The target is UPF0179 protein Cmaq_1008 from Thermoproteaceae.

Target sequence: MVTVTLISKPQARVGGNFRVIKIPEECYRCKLYGICMGRLRPGRAYRITEVRPLKYPSPYKCLLNGDEMVPVVVEEENLILPIKLPYIIEGSITSFDKSWCICHPCPSEEALPSRVKIIKVIDRRQCGSGWFFLVEAKPLD

Starting nanobody, numbered sequentially along the chain: QVQLVESGGGLVQPGRSLRLSCAASGYNIGDDIMAWYRQAPGKQRELVASITPGGSTDYADSVKGRFTISRDNGKNTVYLQMNSLKPEDTAVYYCNVALYDYWGQGTQVTVSS

The predicted pose of the binder on its target:
Amino acid sequence: MVTVTLISKPQARVGGNFRVIKIPEECYRCKLYGICMGRLRPGRAYRITEVRPLKYPSPYKCLLNGDEMVPVVVEEENLILPIKLPYIIEGSITSFDKSWCICHPCPSEEALPSRVKIIKVIDRRQCGSGWFFLVEAKPLD
Amino acid sequence: QVQLVESGGGLVQPGRSLRLSCAASGYNIGDDIMAWYRQAPGKQRELVASITPGGSTDYADSVKGRFTISRDNGKNTVYLQMNSLKPEDTAVYYCNVALYDYWGQGTQVTVSS
């Protein structure tokens, strides 16, 4: 079962994506918080897999911009993460160590997964006197 | 399997009151916005009242001060108290869980002198 949230009607299309950088302060006071931004993690990106347009006029309006809001089903997008291990295998599951983020920008600490599935090795890059793998990874948490 | 069942409709004279109930099963109503909509013959279905998980309520202008939405999470039931009923309140009333597009079958309210 996937996450259901609200998004502005103009952005509500299957295949659309968005990133939650920082939850606006106004959203914490919005009556829709718990079914909108409160279901999303800062620092994560999402892809819309289903749009559930309301058949009838609804009370869902965004406090920030007044847009009509529409329920959507979203999946988290994969992350781009540094992995500082001697080698890695695509398709394997590994624990993520946040100390590796010194080698490459990471999502905020609150958004970092503890475990990931390695989807694709993108590159191998230098970090100090050593090396790391830059990967596309599916967060398991 | 989510099921919403409305009840409490009927034929009443203007100025009287009715209380509608919406019993839910297979879903915890406390987690989402619950709403009442109504549809008069030949008209589009319109929002009447809504209640958020936090208890904030909203009402159509035509019913403010007369209708009250409430919720009993222990009974998994949403209510619509309808006071001072008018002929223009005549409609089929529907219960809705907006995030999942779940609807009841409706209950008829007829206000006739």

Every structure and binding outcome here comes from a predictive model, and none has been measured in an experiment.

## Step 1: D58G/Y100W

We begin with D58G in the nanobody's CDR2 and Y100W in CDR3, and the result is predicted to bind worse than the starting design. One mutation strips away an acidic side chain, and the other enlarges an aromatic ring. The model cannot place either nanobody on the target with confidence, so we have no contacts to explain the difference.

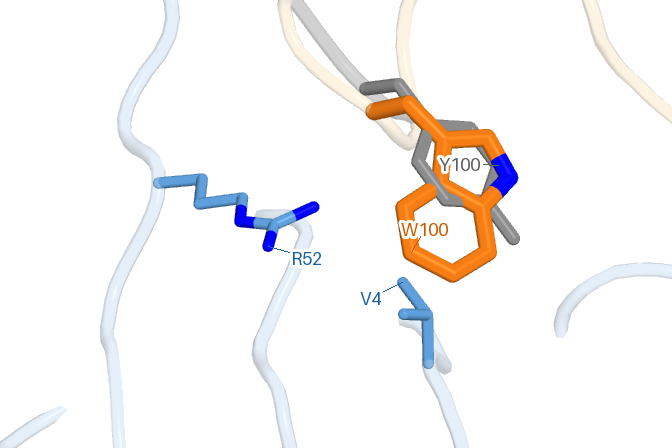
Y100W with target Val4 and Arg52, showing the old side chain in gray, the new one in orange and target residues in blue. Each close-up shows one of several predicted models, with close polar atoms joined by dashes; some don't hold up in repeat predictions, and the text doesn't count them.

## Step 2: I33V/S56R

Back on the starting design, I33V in CDR1 with S56R in CDR2 is predicted to be deleterious. Valine is one carbon smaller than isoleucine, while arginine adds length and positive charge. The binding geometry is still uncertain, and we cannot say which matters.

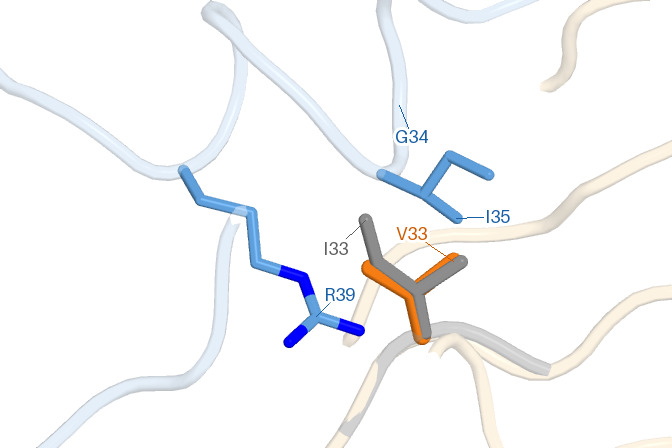
I33V with target Gly34, Ile35 and Arg39, the old binder overlaid on the new pose.

## Step 3: D31F/D101W

Next come D31F in CDR1 and D101W in CDR3, which make a poorer predicted binder. Both trade a small acid for a large aromatic ring. Such rings can bury a lot of surface if they find a matching site, but no dependable interface emerges here.

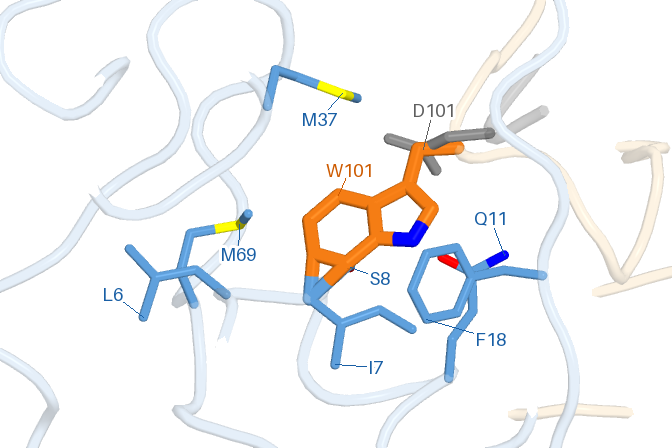
D101W with target residues including Leu6, Phe18, Met37 and Met69, the old binder overlaid on the new pose.

## Step 4: D31S/I33V

Two CDR1 mutations, D31S/I33V, are predicted to be roughly neutral. Removing a charge and trimming a hydrophobic side chain leaves the nanobody's placement unresolved, and we keep the starting design.

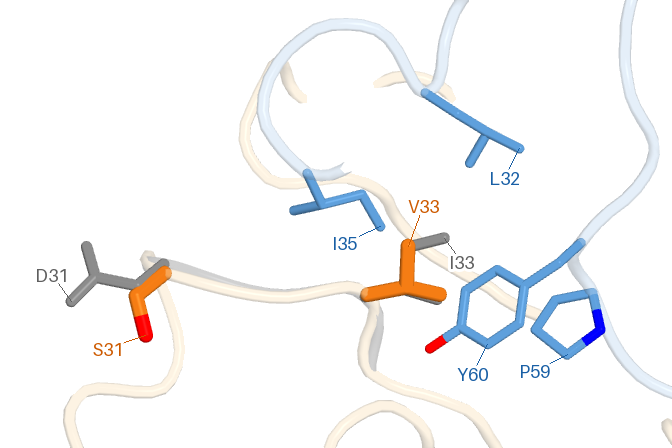
D31S and I33V with target Leu32, Ile35, Pro59 and Tyr60.

## Step 5: D58E/Y100F

With D58E in CDR2 and Y100F in CDR3, the nanobody is less likely to bind, by the model. Both are conservative: the acid grows by one carbon and the ring loses its hydroxyl. There are no trustworthy contacts to account for the decline.

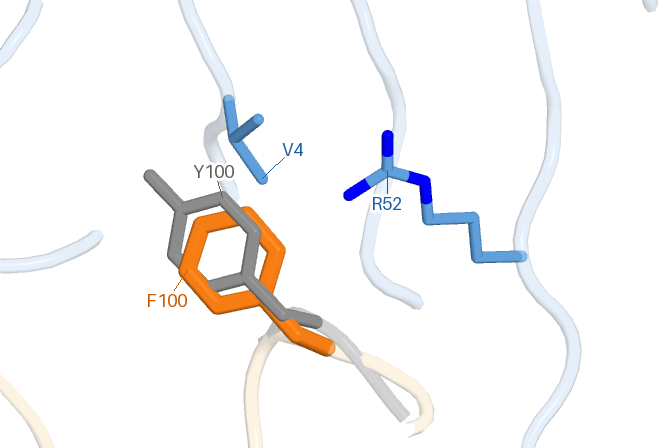
Y100F with target Val4 and Arg52.

## Step 6: S50V/Y100T

Pairing S50V in CDR2 with Y100T in CDR3 is predicted to destabilize the complex. A hydroxyl gives way to a hydrophobic branch, and a large ring to a small polar group. Again, the structure is too uncertain to offer a reason.

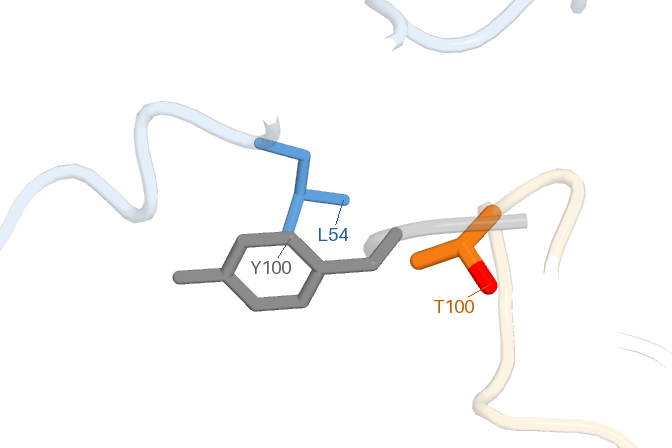
Y100T with target Leu54, the old binder overlaid on the new pose.

## Step 7: L99A/D101Q

In CDR3, L99A/D101Q leaves predicted binding about where it was. The pair removes hydrophobic bulk and a negative charge. With no settled interface before or after, this says little about what either position could contribute, and the starting design remains the current lead.

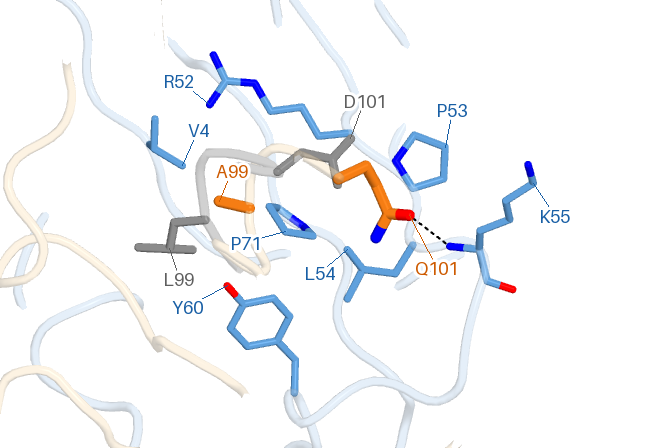
L99A and D101Q with target residues including Val4, Arg52, Leu54 and Pro71.

## Step 8: S56Q/A98Y

Now we make S56Q in CDR2 and A98Y in CDR3, and the nanobody is predicted to bind better. For the first time, the model gives us a pose reliable enough to read. The binder's Gln56 rests against target Lys31. Its Tyr98 lies against target Leu6, Leu54 and Tyr60, and hydrogen-bonds to target Ser58 and the backbone of Met69.

Tyrosine suits such a site, with a ring for the hydrophobic neighbors and a hydroxyl for the polar ones, where alanine offers only a methyl group. That suggests an anchor, although the two mutations arrive together and we cannot divide the credit. This becomes the current lead.

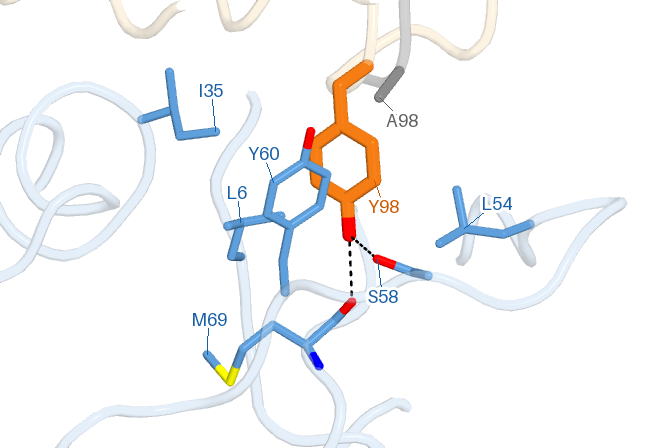
A98Y with target Leu6, Ile35, Leu54, Ser58, Tyr60 and Met69.

## Step 9: T52E/D58S

On this background, the CDR2 pair T52E/D58S is predicted to be deleterious. In the current lead, the binder's Thr52 contacts target Lys31, and its Asp58 forms a salt bridge with the same lysine. After the mutations, the pose becomes uncertain. Serine cannot form that salt bridge, and an acid at position 52 apparently does not compensate, though the longer, charged glutamate could itself be the problem.

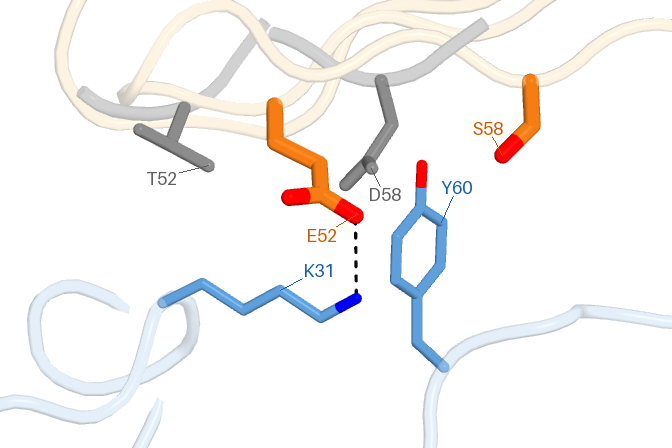
T52E and D58S with target Lys31 and Tyr60.

## Step 10: D32L/P53G

D32L in CDR1 with P53G in CDR2 gives a much poorer predicted binder. The original residues only graze target Ile35, yet the model loses its confidence in the complex when they change. Such light contacts do not explain so large a drop. One possibility is loop shape, since replacing rigid proline with flexible glycine could loosen CDR2.

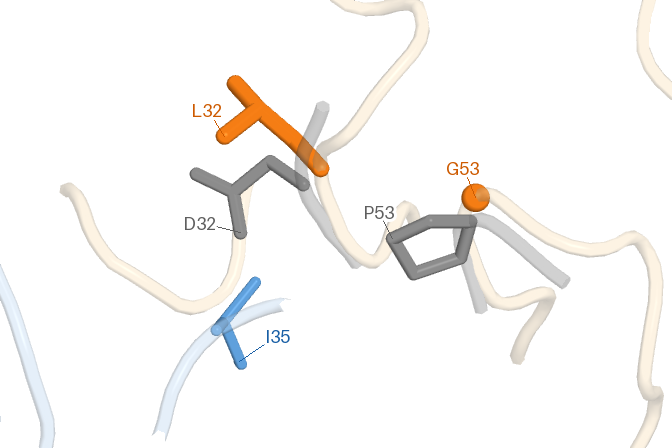
D32L and P53G with target Ile35.

## Step 11: D58I/N96W

We then try D58I in CDR2 and N96W in CDR3, which together are predicted to stabilize the complex greatly. The binder's position 58 gives up its salt bridge to target Lys31, and the isoleucine sits against target Pro59 and Tyr60. Binder Asn96 had no consistent partner, whereas Trp96 meets target Ser58.

The rest of the interface adjusts. Binder Ser50 and Thr52 now contact target Tyr60, and framework Tyr37 hydrogen-bonds to the backbone of target Pro57. In exchange, the binder loses hydrogen bonds from its Asp31 backbone to target Arg39 and from its Arg45 to target Tyr56, along with the contact between its Tyr100 and target Arg52.

The likely gain is a closer fit around the target's loop from Pro57 to Tyr60, whose rings suit hydrophobic partners. The salt bridge is evidently dispensable in this combination, so losing it need not be the whole explanation for step 9. We carry both mutations forward.

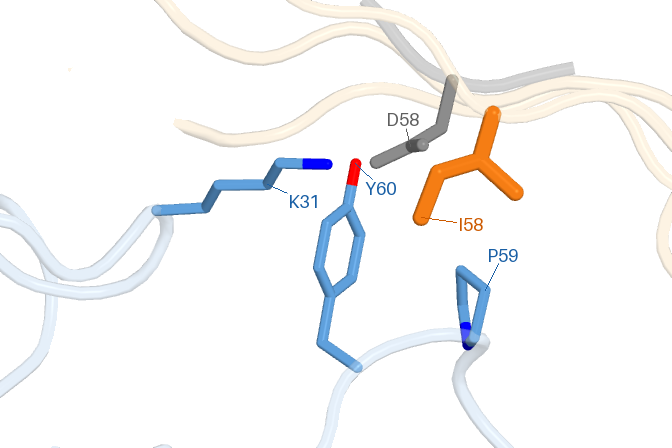
D58I with target Lys31, Pro59 and Tyr60.

## Step 12: G54R/Y100L

Adding G54R in CDR2 and Y100L in CDR3 makes the nanobody more likely to bind, by the model. Binder Gly54 had no steady partner, and Arg54 only brushes target Tyr28 and Tyr33. At binder position 100, the tyrosine lay against target Val4, while the leucine makes just a glancing contact with target Arg52.

The more telling changes are next door. Binder Leu99 gains a backbone hydrogen bond to target Arg52, and binder Tyr98 picks up target Pro71 while losing target Leu32. The benefit may therefore be indirect, with CDR3 seated a little differently, though neither mutation is tested alone. The current lead now includes both.

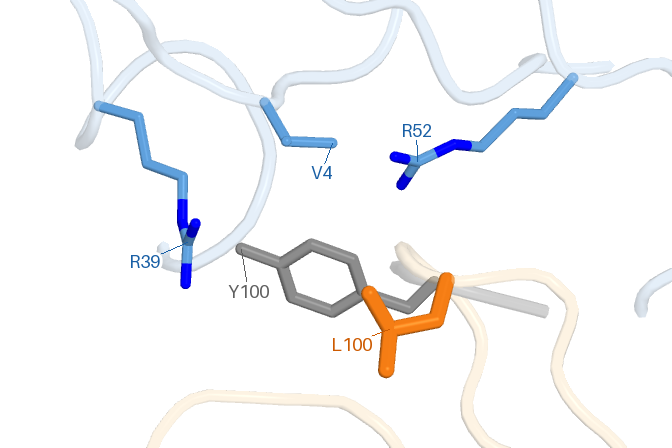
Y100L with target Val4, Arg39 and Arg52.

## Step 13: R54K/L99V

R54K in CDR2 and L99V in CDR3 are predicted to make binding far worse, and no reliable pose remains. Lysine keeps the positive charge at a position that hardly meets the target. Binder Leu99, in contrast, contacts target Val4, Thr5, Leu6, Ile35 and Arg39, besides its backbone bond to Arg52. Valine is shorter and branches closer to the backbone, so it may fail to fill this largely hydrophobic site.

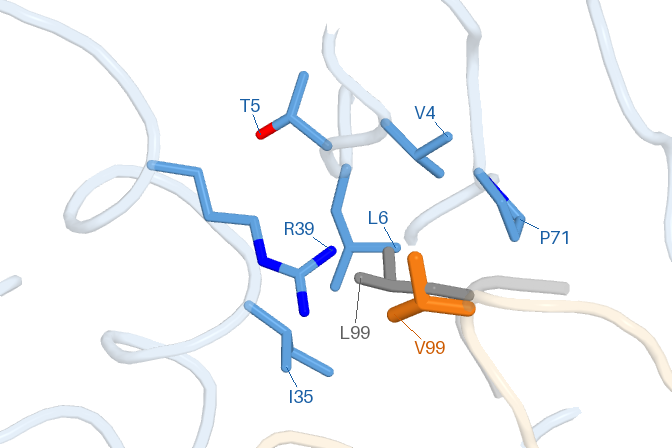
L99V with target Val4, Thr5, Leu6, Ile35, Arg39 and Pro71.

## Step 14: Q56Y/Y98I

The combination of Q56Y in CDR2 and Y98I in CDR3 is predicted to be strongly deleterious. In the current lead, binder Gln56 contacts only target Lys31. Binder Tyr98 touches target Leu6, Ile35, Leu54, Ser58, Tyr60 and Pro71, and holds its hydrogen bonds to Ser58 and the Met69 backbone.

The mutant can no longer be placed with confidence. Isoleucine lacks the ring, the reach and the hydroxyl, which fits the idea of Tyr98 as an anchor. Still, this step reopens both positions from step 8, and the bulky ring at 56 may contribute.

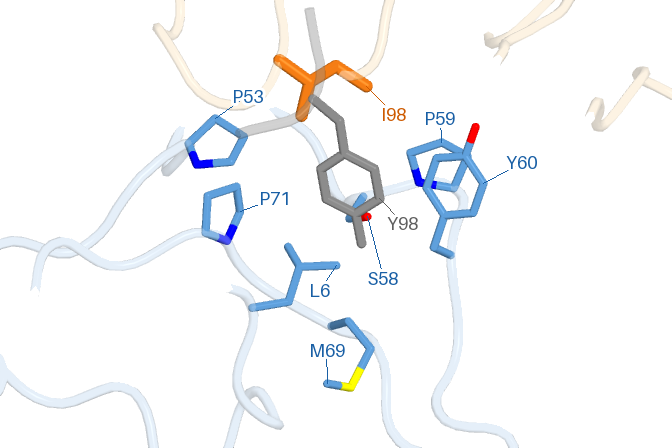
Y98I with target residues including Leu6, Ser58, Tyr60, Met69 and Pro71.

## Step 15: I33L/L99M

With I33L in CDR1 and L99M in CDR3, we get a poorer predicted binder, though its pose stays readable. Binder Ile33 bridged target Ile35 and Tyr60, while leucine reaches only Tyr60. Binder Met99 keeps most of Leu99's contacts, including the backbone hydrogen bond, but loses target Arg39.

CDR2 also loosens: binder Ser50 and Thr52 lose their packing against target Tyr60, and binder Ile58 leaves target Pro59. Both mutations preserve hydrophobicity, so side-chain shape seems to matter here too.

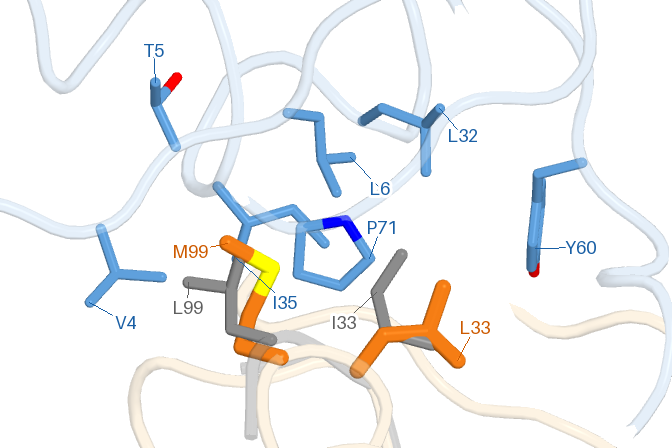
I33L and L99M with target residues including Val4, Leu6, Ile35 and Tyr60.

## Step 16: R54D/L99V

Combining R54D in CDR2 with L99V in CDR3 is predicted to destabilize the complex severely. Binder Asp54 lacks even the faint contacts that arginine made with target Tyr28 and Tyr33. Binder Val99 retains target Val4 and Ile35, but loses Thr5, Leu6, Arg39 and the backbone bond to Arg52. A new contact between binder Trp96 and target Leu54 does not make up for this.

Valine now accompanies a large decline with either charge at position 54. That points toward an underfilled site at 99, although both variants also lack Arg54.

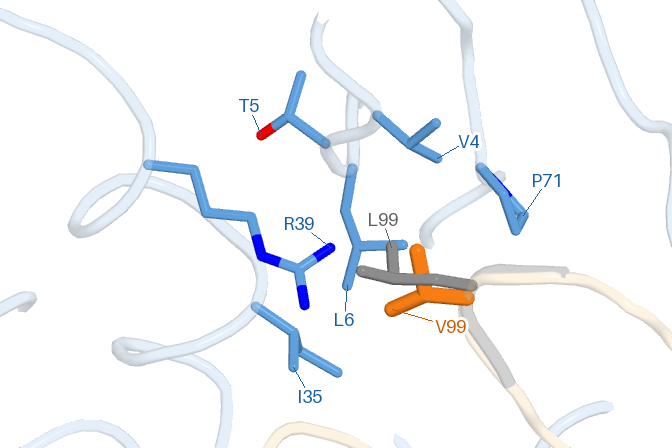
L99V with target Val4, Thr5, Leu6, Ile35, Arg39 and Pro71.

## Step 17: L99R/D101T

The CDR3 pair L99R/D101T leaves the nanobody far less likely to bind, by the model. Binder Leu99 had filled the site around target Val4, Leu6 and Ile35, and binder Asp101 had rested against target Leu54. The mutant's placement is uncertain. Arginine would bring a charge into hydrophobic surroundings, close to the target's own Arg39 and Arg52, which is a plausible penalty. We cannot separate that from the effect of the threonine.

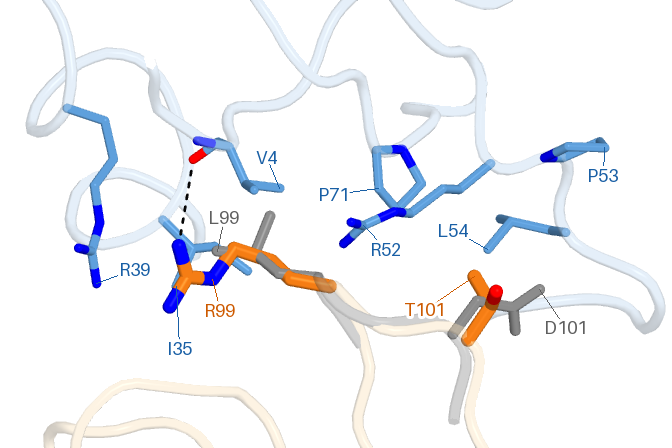
L99R and D101T with target residues including Val4, Ile35, Arg39, Arg52 and Leu54.

## What the target asks of a binder

The best design overall comes from step 12 and carries G54R/S56Q/D58I/N96W/A98Y/Y100L. It is predicted to bind far better than the starting nanobody, with moderate confidence in the modelled interface.

Final sequence: QVQLVESGGGLVQPGRSLRLSCAASGYNIGDDIMAWYRQAPGKQRELVASITPRGQTIYADSVKGRFTISRDNGKNTVYLQMNSLKPEDTAVYYCWVYLLDYWGQGTQVTVSS

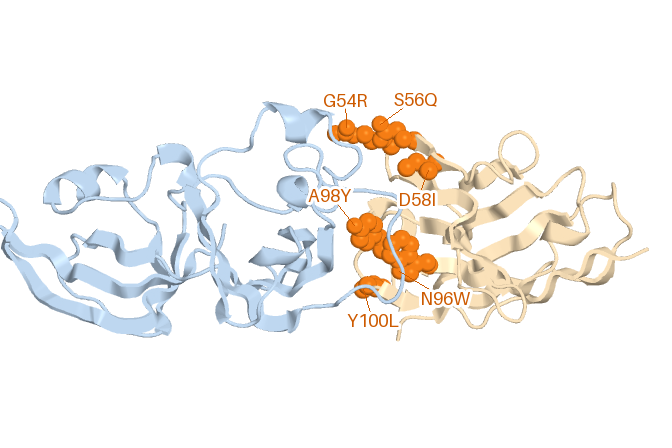
The final complex, with the target in pale blue, the binder in pale orange and side chains that differ from the start as orange spheres.

The predictions favor two neighboring anchors in CDR3. At binder position 98, they favor tyrosine, with its ring among target Leu6, Ile35, Leu54, Tyr60 and Pro71 and hydrogen bonds to Ser58 and the Met69 backbone. At 99, they favor leucine, filling the site by target Val4, Thr5, Leu6, Ile35 and Arg39 while its backbone bonds to Arg52.

They also favor covering the target's loop from Tyr56 to Tyr60. The binder does this with hydrophobic Ile33, Ile58 and Trp96, and with small polar Ser50 and Thr52 against target Tyr60. Framework Tyr37, Arg45, Leu47 and Trp103 complete that surface. At the edges, binder Gln56 meets target Lys31, while Arg54 and Leu100 accompany a predicted gain despite little direct contact.

Once this interface has formed, the predictions disfavor variants that lose the tyrosine at 98, put a shorter or charged residue at 99, reshape the hydrophobic pair at 33 and 99, or replace the binder's Asp32 and Pro53 together. Every mutation was tried with a partner, so these position-by-position preferences remain inferences. Overall, the model favors well-fitted hydrophobic side chains backed by hydrogen bonds, even at the cost of a salt bridge.